The target is a SUF system FeS assembly protein of the NifU family, from Spirochaetales.

Target sequence: MSDTFENLYEEIIRDHYKNPRYKKPLDNLPYVQNPSCGDKVRVAIIVGADGRITEAAFDGTGCSISMSSADVLAELLQGKTPQEAKAMVELFLAVLRGEKDVAELDTLGDAIAFQGVARLPVRLKCAALSWRAALEQLEKLM

Starting minibinder sequence: DIVYIKGFIKDDNGNEYKYIIEYDRKKKILRITSENASLISKSQVKIAKRLGYRKFGIEFEAKVEN

All structures and binding outcomes here are computed, not measured.

The first mutant, V3F+F8Y, has stronger predicted binding than the starting design. Both replacements lie in the binder's first strand. V3 has no consistent partner, whereas F3 rests against target E11, and Y8 packs against target F5, which F8 only grazes. Added contact area probably helps, though neither replacement is tested alone. Both carry forward in the current lead.

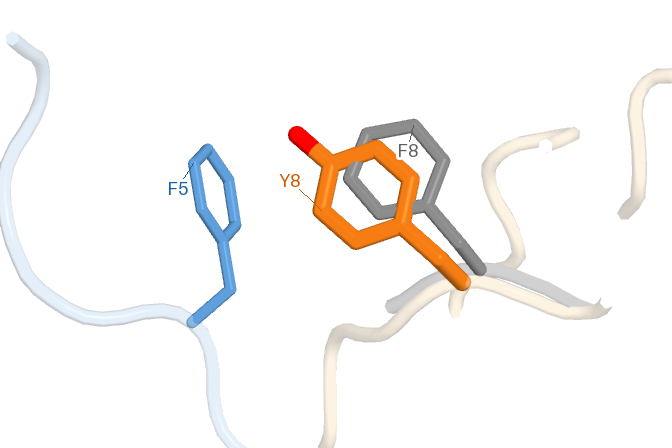
Binder F8Y beside target F5, with the old side chain in gray, the new one in orange and the target in blue. Each close-up shows one of several predicted models, with close polar atoms joined by dashes; the discussion ignores those that don't recur across predictions.

K6N+L51I is strongly disfavored by the calculation relative to the current lead. In the first strand, binder K6 forms a backbone hydrogen bond with target E6, while L51 in the binder's helix lies against target E11 and D15. The mutant cannot be placed reliably. Asparagine could keep the backbone bond but generally suits strands poorly, and isoleucine's branching near the backbone may fit the helix less well.

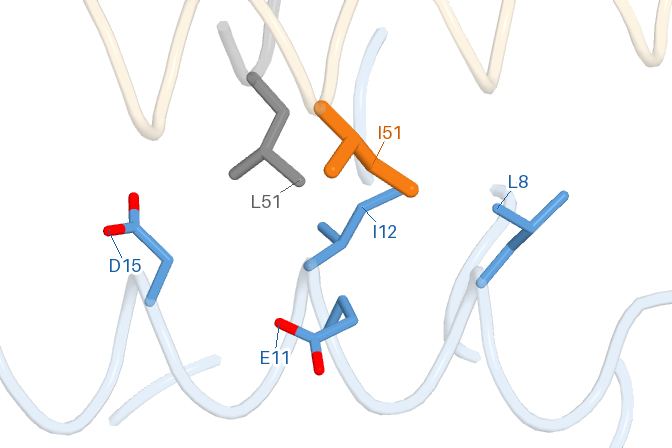
Binder L51I with target L8, E11, I12 and D15.

With Q44V+L51R, predicted binding is much weaker. The current lead's helix uses Q44 to hydrogen-bond with target Y9 and L51 to cover target E11 and D15. Arginine might seem a match for those acids, yet no dependable complex emerges. Position 51 may need leucine's fit against their carbon atoms more than an opposite charge.

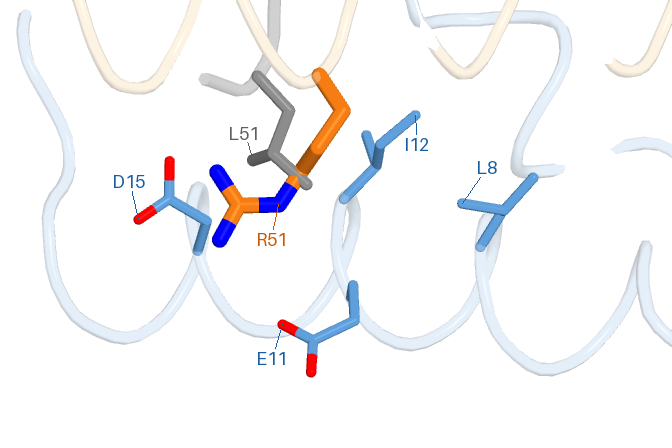
Binder L51R among target L8, E11, I12 and D15.

Q44L+I47A is far less likely to bind, by the model. Leucine cannot make the side-chain hydrogen bond to target Y9, and alanine removes most of binder I47, a helix residue touching target L8, I12 and I112. The mutant's position is uncertain. Alanine may be too small for this nonpolar patch, or leucine may fit poorly at 44.

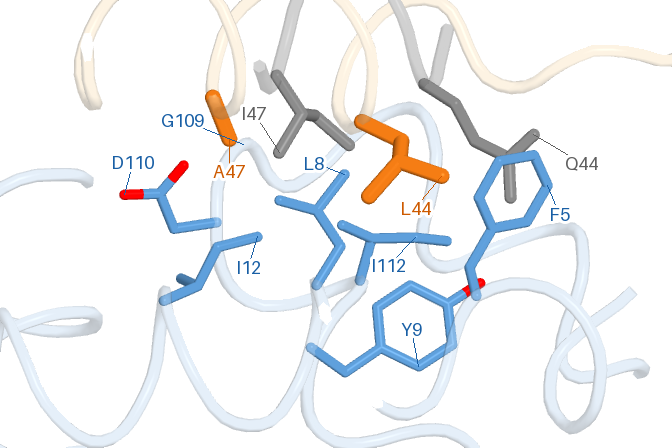
Binder Q44L+I47A with target F5, L8, Y9, I12, G109, D110 and I112.

G7H+R54T is computed to be highly unfavorable and yields no trustworthy arrangement. Binder G7, in the first strand, pairs with the backbone of target E6. From the helix, binder R54 forms salt bridges with target D15, E75 and D110, hydrogen-bonds to H16 and lies against R21. Threonine lacks the reach and charge for this acidic site, and histidine may crowd the paired backbones.

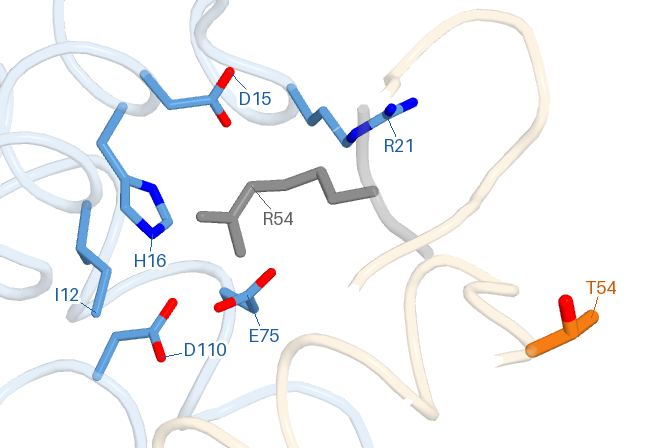
Binder R54T laid onto the current lead's pose, near target D15, H16, R21, E75 and D110.

For Y19F+K55Y, predicted binding weakens sharply. Y19, in the binder's second strand, touches target N7 and hydrogen-bonds to the backbone of L8. Without the hydroxyl, F19 meets target T4 and F5 instead. In the helix, Y55 offers target E11 a hydrogen bond where K55 makes a salt bridge. The binder shifts, its I47 reaching target Y9 and its I5 leaving target E11, which suggests that the original polar contacts help hold it in register.

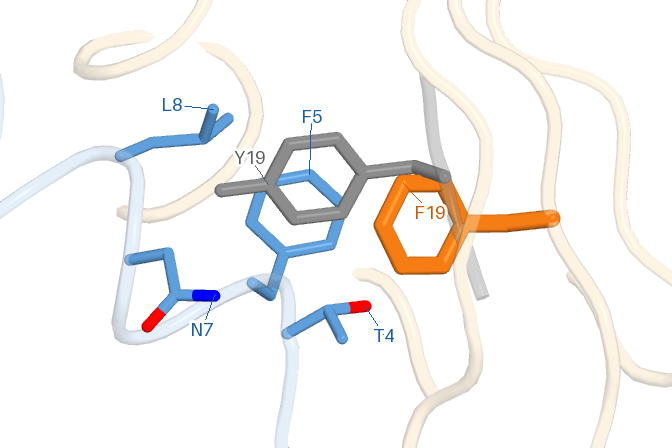
Binder Y19F with target T4, F5, N7 and L8.

Y19I+Q44W is heavily disfavored by the calculation. The replacements remove the binder groups that hydrogen-bond to the target's L8 backbone and to its Y9, and the model finds no clear way to dock the mutant. Isoleucine probably cannot span tyrosine's distance, while tryptophan may be too bulky at 44.

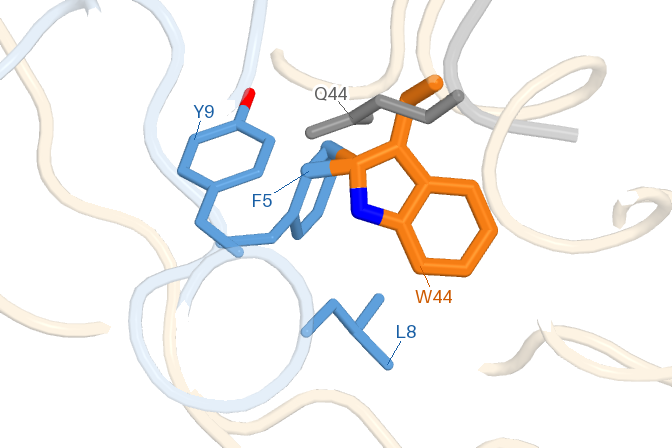
Binder Q44W next to target F5, L8 and Y9.

R50N+R54Q gives weaker predicted binding. In the binder's helix, R50 lies against target G109 and forms a salt bridge with D110, whereas N50 makes only a hydrogen bond to D110. Q54 hydrogen-bonds to target R21 and E75 but has none of arginine's salt bridges. Elsewhere, binder I47 gains contact with target Y9, and binder Y19 loses its bond to target L8. Neutral amides appear to be incomplete substitutes for positive charge here.

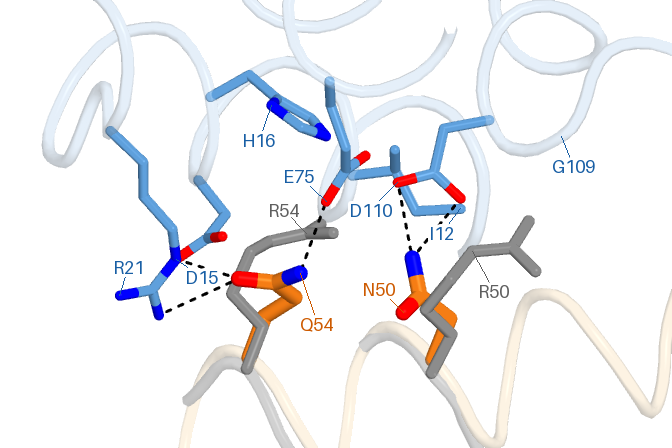
Binder R50N+R54Q with target D15, H16, R21, E75, G109 and D110.

I5S+R25K makes binding much less likely, by the model, and leaves the placement unresolved. Binder I5, in the first strand, nestles against target N7, L8 and E11, while binder R25 sits in a loop with no lasting target contact. Because lysine keeps the loop's charge, the loss of nonpolar bulk at 5 is the likelier cause.

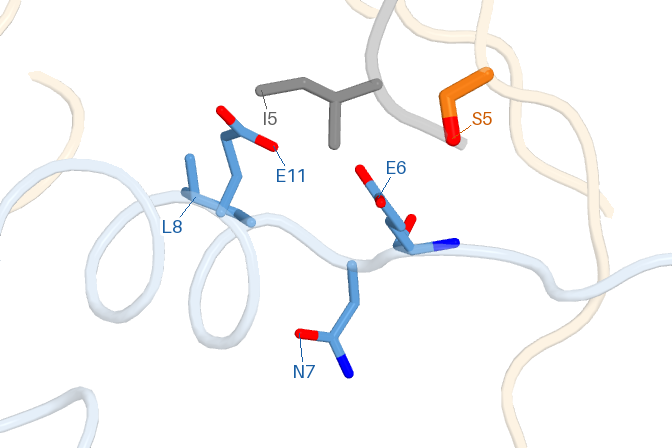
Binder I5S overlaid on the current lead's pose, with target E6, N7, L8 and E11.

The mutant I5K+Y8E is computed to be very unfavorable. It puts charges where binder I5 meets target N7, L8 and E11 and where binder Y8 meets target F5. Although lysine could in principle pair with E11, no credible complex forms in the model. The target's leucine and phenylalanine probably suit uncharged neighbors better.

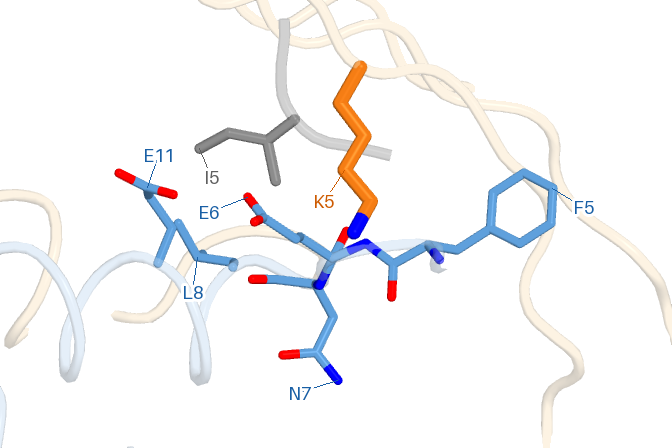
Binder I5K set onto the current lead's pose, with target F5, E6, N7, L8 and E11.

Y8F+R54Q leaves predicted binding far weaker. Binder F8 only brushes target F5, and Q54 has just a hydrogen bond to target E75 in place of arginine's network. Both mutants containing R54Q fall behind, which points to a need for the arginine, though looser packing at 8 may add to this loss.

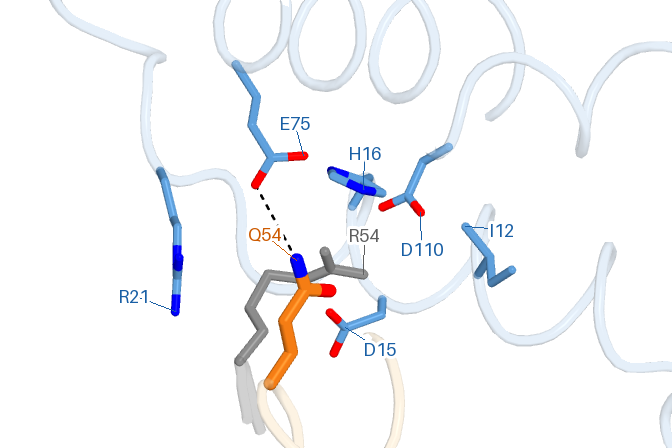
Binder R54Q with target I12, D15, H16, R21, E75 and D110.

G7T+R54S is disfavored by a wide margin in the calculation, with no well-defined binding geometry. Serine is too short and lacks the charge to bridge target D15, E75 and D110. Threonine adds a branched side chain where binder G7 approaches the backbone of target E6. Since position 7 again changes together with 54, the need for glycine itself remains unsettled.

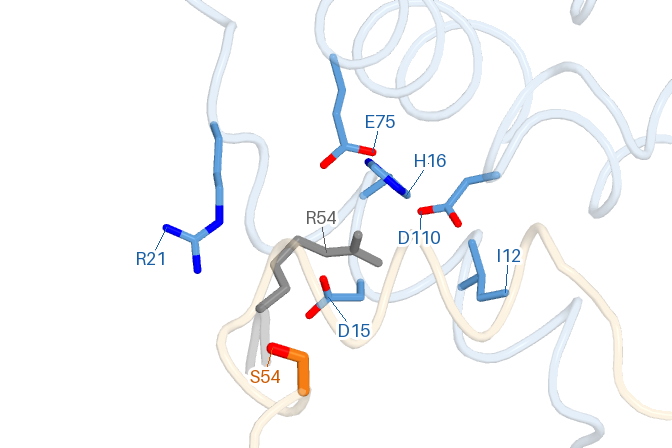
Binder R54S laid over the current lead's pose, near target D15, H16, R21, E75 and D110.

With K6T+I21N, the design is much less likely to bind, by the model, and its orientation is in doubt. Binder I21, in the second strand, contacts target L8, and asparagine would put a polar amide against that leucine. This seems more costly than changing binder K6, whose bond to target E6 runs through the backbone.

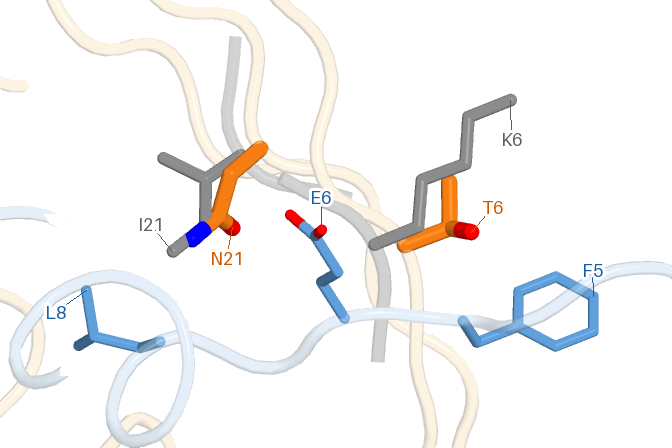
Binder K6T+I21N superimposed on the current lead's pose, with target F5, E6 and L8.

G7H+L51H greatly weakens predicted binding. One ring goes where the binder's backbone pairs with target E6, and the other replaces the leucine lying against target E11 and D15. Either could disturb a close fit, but the modelled complex is too uncertain to show which.

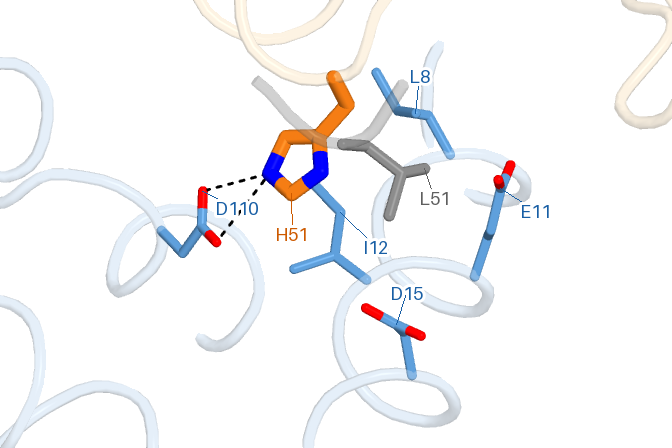
Binder L51H with target L8, E11, I12, D15 and D110.

Q44T+I47T is favored by the calculation over the current lead. In the binder's helix, T44 gives up the hydrogen bond to target Y9 and only skims L8. T47 keeps contact with target L8 and I12 but not I112, and binder R54 gains a hydrogen bond to the backbone of target N19. The local contacts do not explain the gain, although smaller side chains may let the helix settle differently. Both replacements join V3F+F8Y in the current lead.

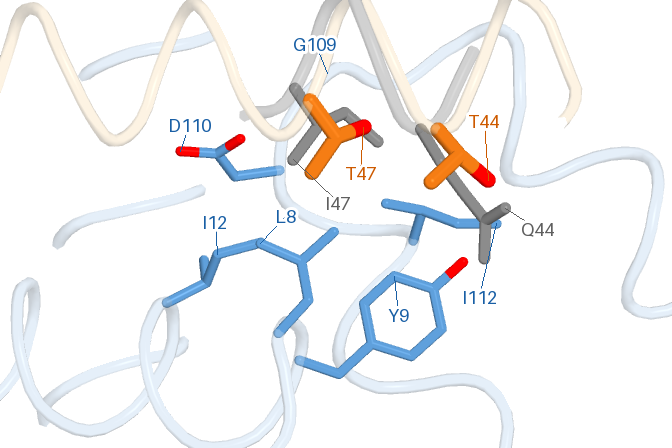
Binder Q44T+I47T with target L8, Y9, I12, G109, D110 and I112.

R54K+K55Y is computed to be far less favorable than this new lead. There, binder R54 forms salt bridges with target D15, D71 and E75. K54 pairs with target E75 and D110 and hydrogen-bonds to H16, but misses D15, D71 and the N19 backbone. Y55 trades the salt bridge with target E11 for a hydrogen bond and packing against E11 and D15. Binder K6 gains a backbone bond to target N7, while binder F3, I5 and A48 lose contact with target E11, N7 and L8, respectively. Charge alone may not be enough at 54, though the change at 55 could also be responsible.

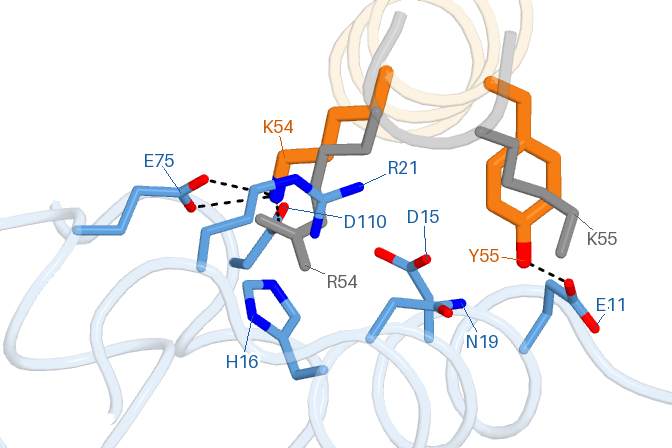
Binder R54K+K55Y with target E11, D15, H16, N19, R21, E75 and D110.

For F3R+R50W, predicted binding is much weaker, and no reliable placement results. Binder F3 rests on target E11, while R50 hydrogen-bonds to the backbone of target G109 and pairs with D110. Tryptophan cannot supply that salt bridge, and a flexible arginine may be a poor substitute for the flat ring at 3.

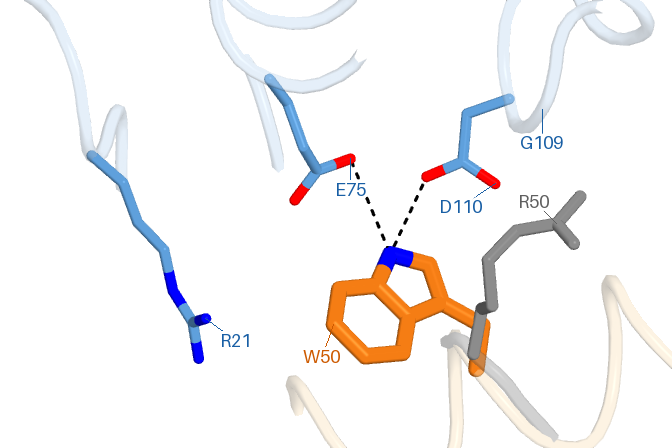
Binder R50W near target R21, E75, G109 and D110.

F3R+Y4Q is strongly disfavored by the calculation, which leaves the interface undefined. Binder Y4 has no persistent target contact, so losing the F3 ring against target E11 is a plausible cause, consistent with the other F3R mutant. Y4 may also support the binder's own first strand.

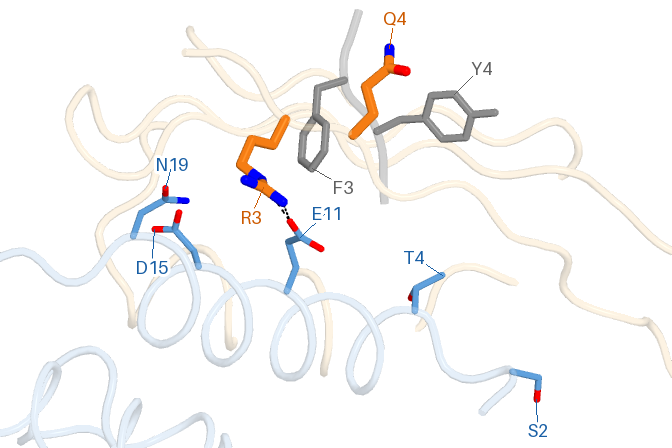
Binder F3R+Y4Q with target S2, T4, E11, D15 and N19.

Y19Q+I21W is far less likely to bind, by the model. Both second-strand positions engage target L8 in the current lead, Y19 through a hydrogen bond to its backbone and I21 through packing. The mutant has no convincing docked structure. Glutamine may fall short of the backbone, and tryptophan may overfill the space beside the leucine.

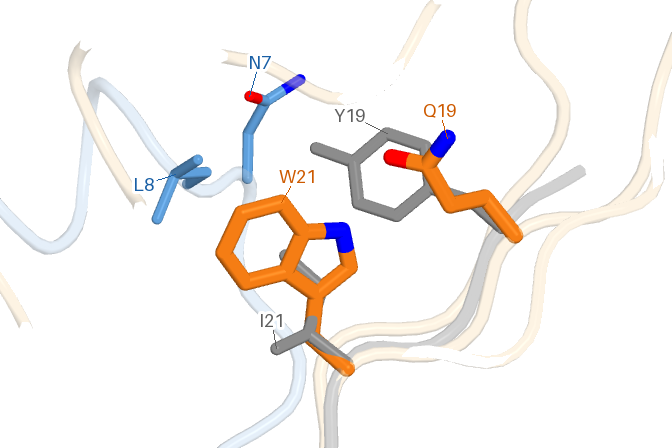
Binder Y19Q+I21W placed on the current lead's pose, with target N7 and L8.

The best design of the series is V3F+F8Y+Q44T+I47T. Its predicted binding is much stronger than that of the starting design, and its interface is modelled with confidence.

Final sequence: DIFYIKGYIKDDNGNEYKYIIEYDRKKKILRITSENASLISKSTVKTAKRLGYRKFGIEFEAKVEN

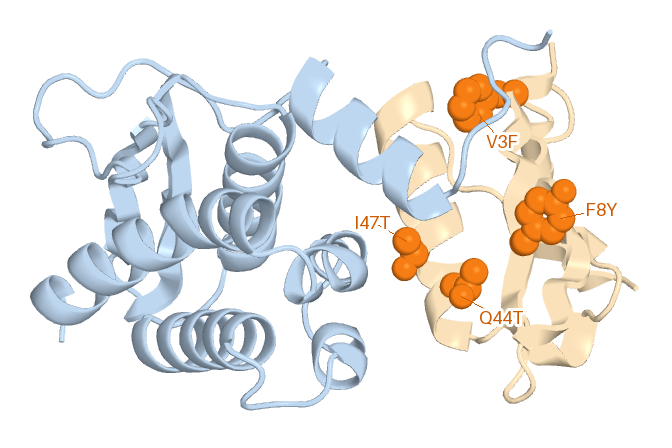
The whole final complex, with the target in pale blue, the binder in pale orange and the side chains of V3F+F8Y+Q44T+I47T as orange spheres.

The predictions favor a binder that covers target L8 and I12 closely and brings positive charges to the nearby acids. On the binder's strands, this means an aromatic F3 against target E11, nonpolar I5 and I21 around target L8, the Y19 hydroxyl reaching that leucine's backbone, and backbone pairing between binder K6 and target E6. Binder Y8 belongs to the favored combination, although it is not among the final design's main contacts.

On the binder's helix, the calculation prefers compact threonines at 44 and 47 as a pair, with A48 beside target L8 and L51 across target E11, I12 and D15. Binder S43 hydrogen-bonds to target D106. The salt bridges come from binder R50 to target D110, binder K55 to target E11, and the long binder R54 to target D15, D71 and E75.

The predictions disfavor mutants that neutralize those basic residues, shorten R54, put polar or charged side chains at binder positions 3, 5 or 21, replace Y19 or L51, add bulk at 7 or 21, or introduce valine, leucine or tryptophan at 44. Every mutant changes two positions, so each single-position preference is an inference.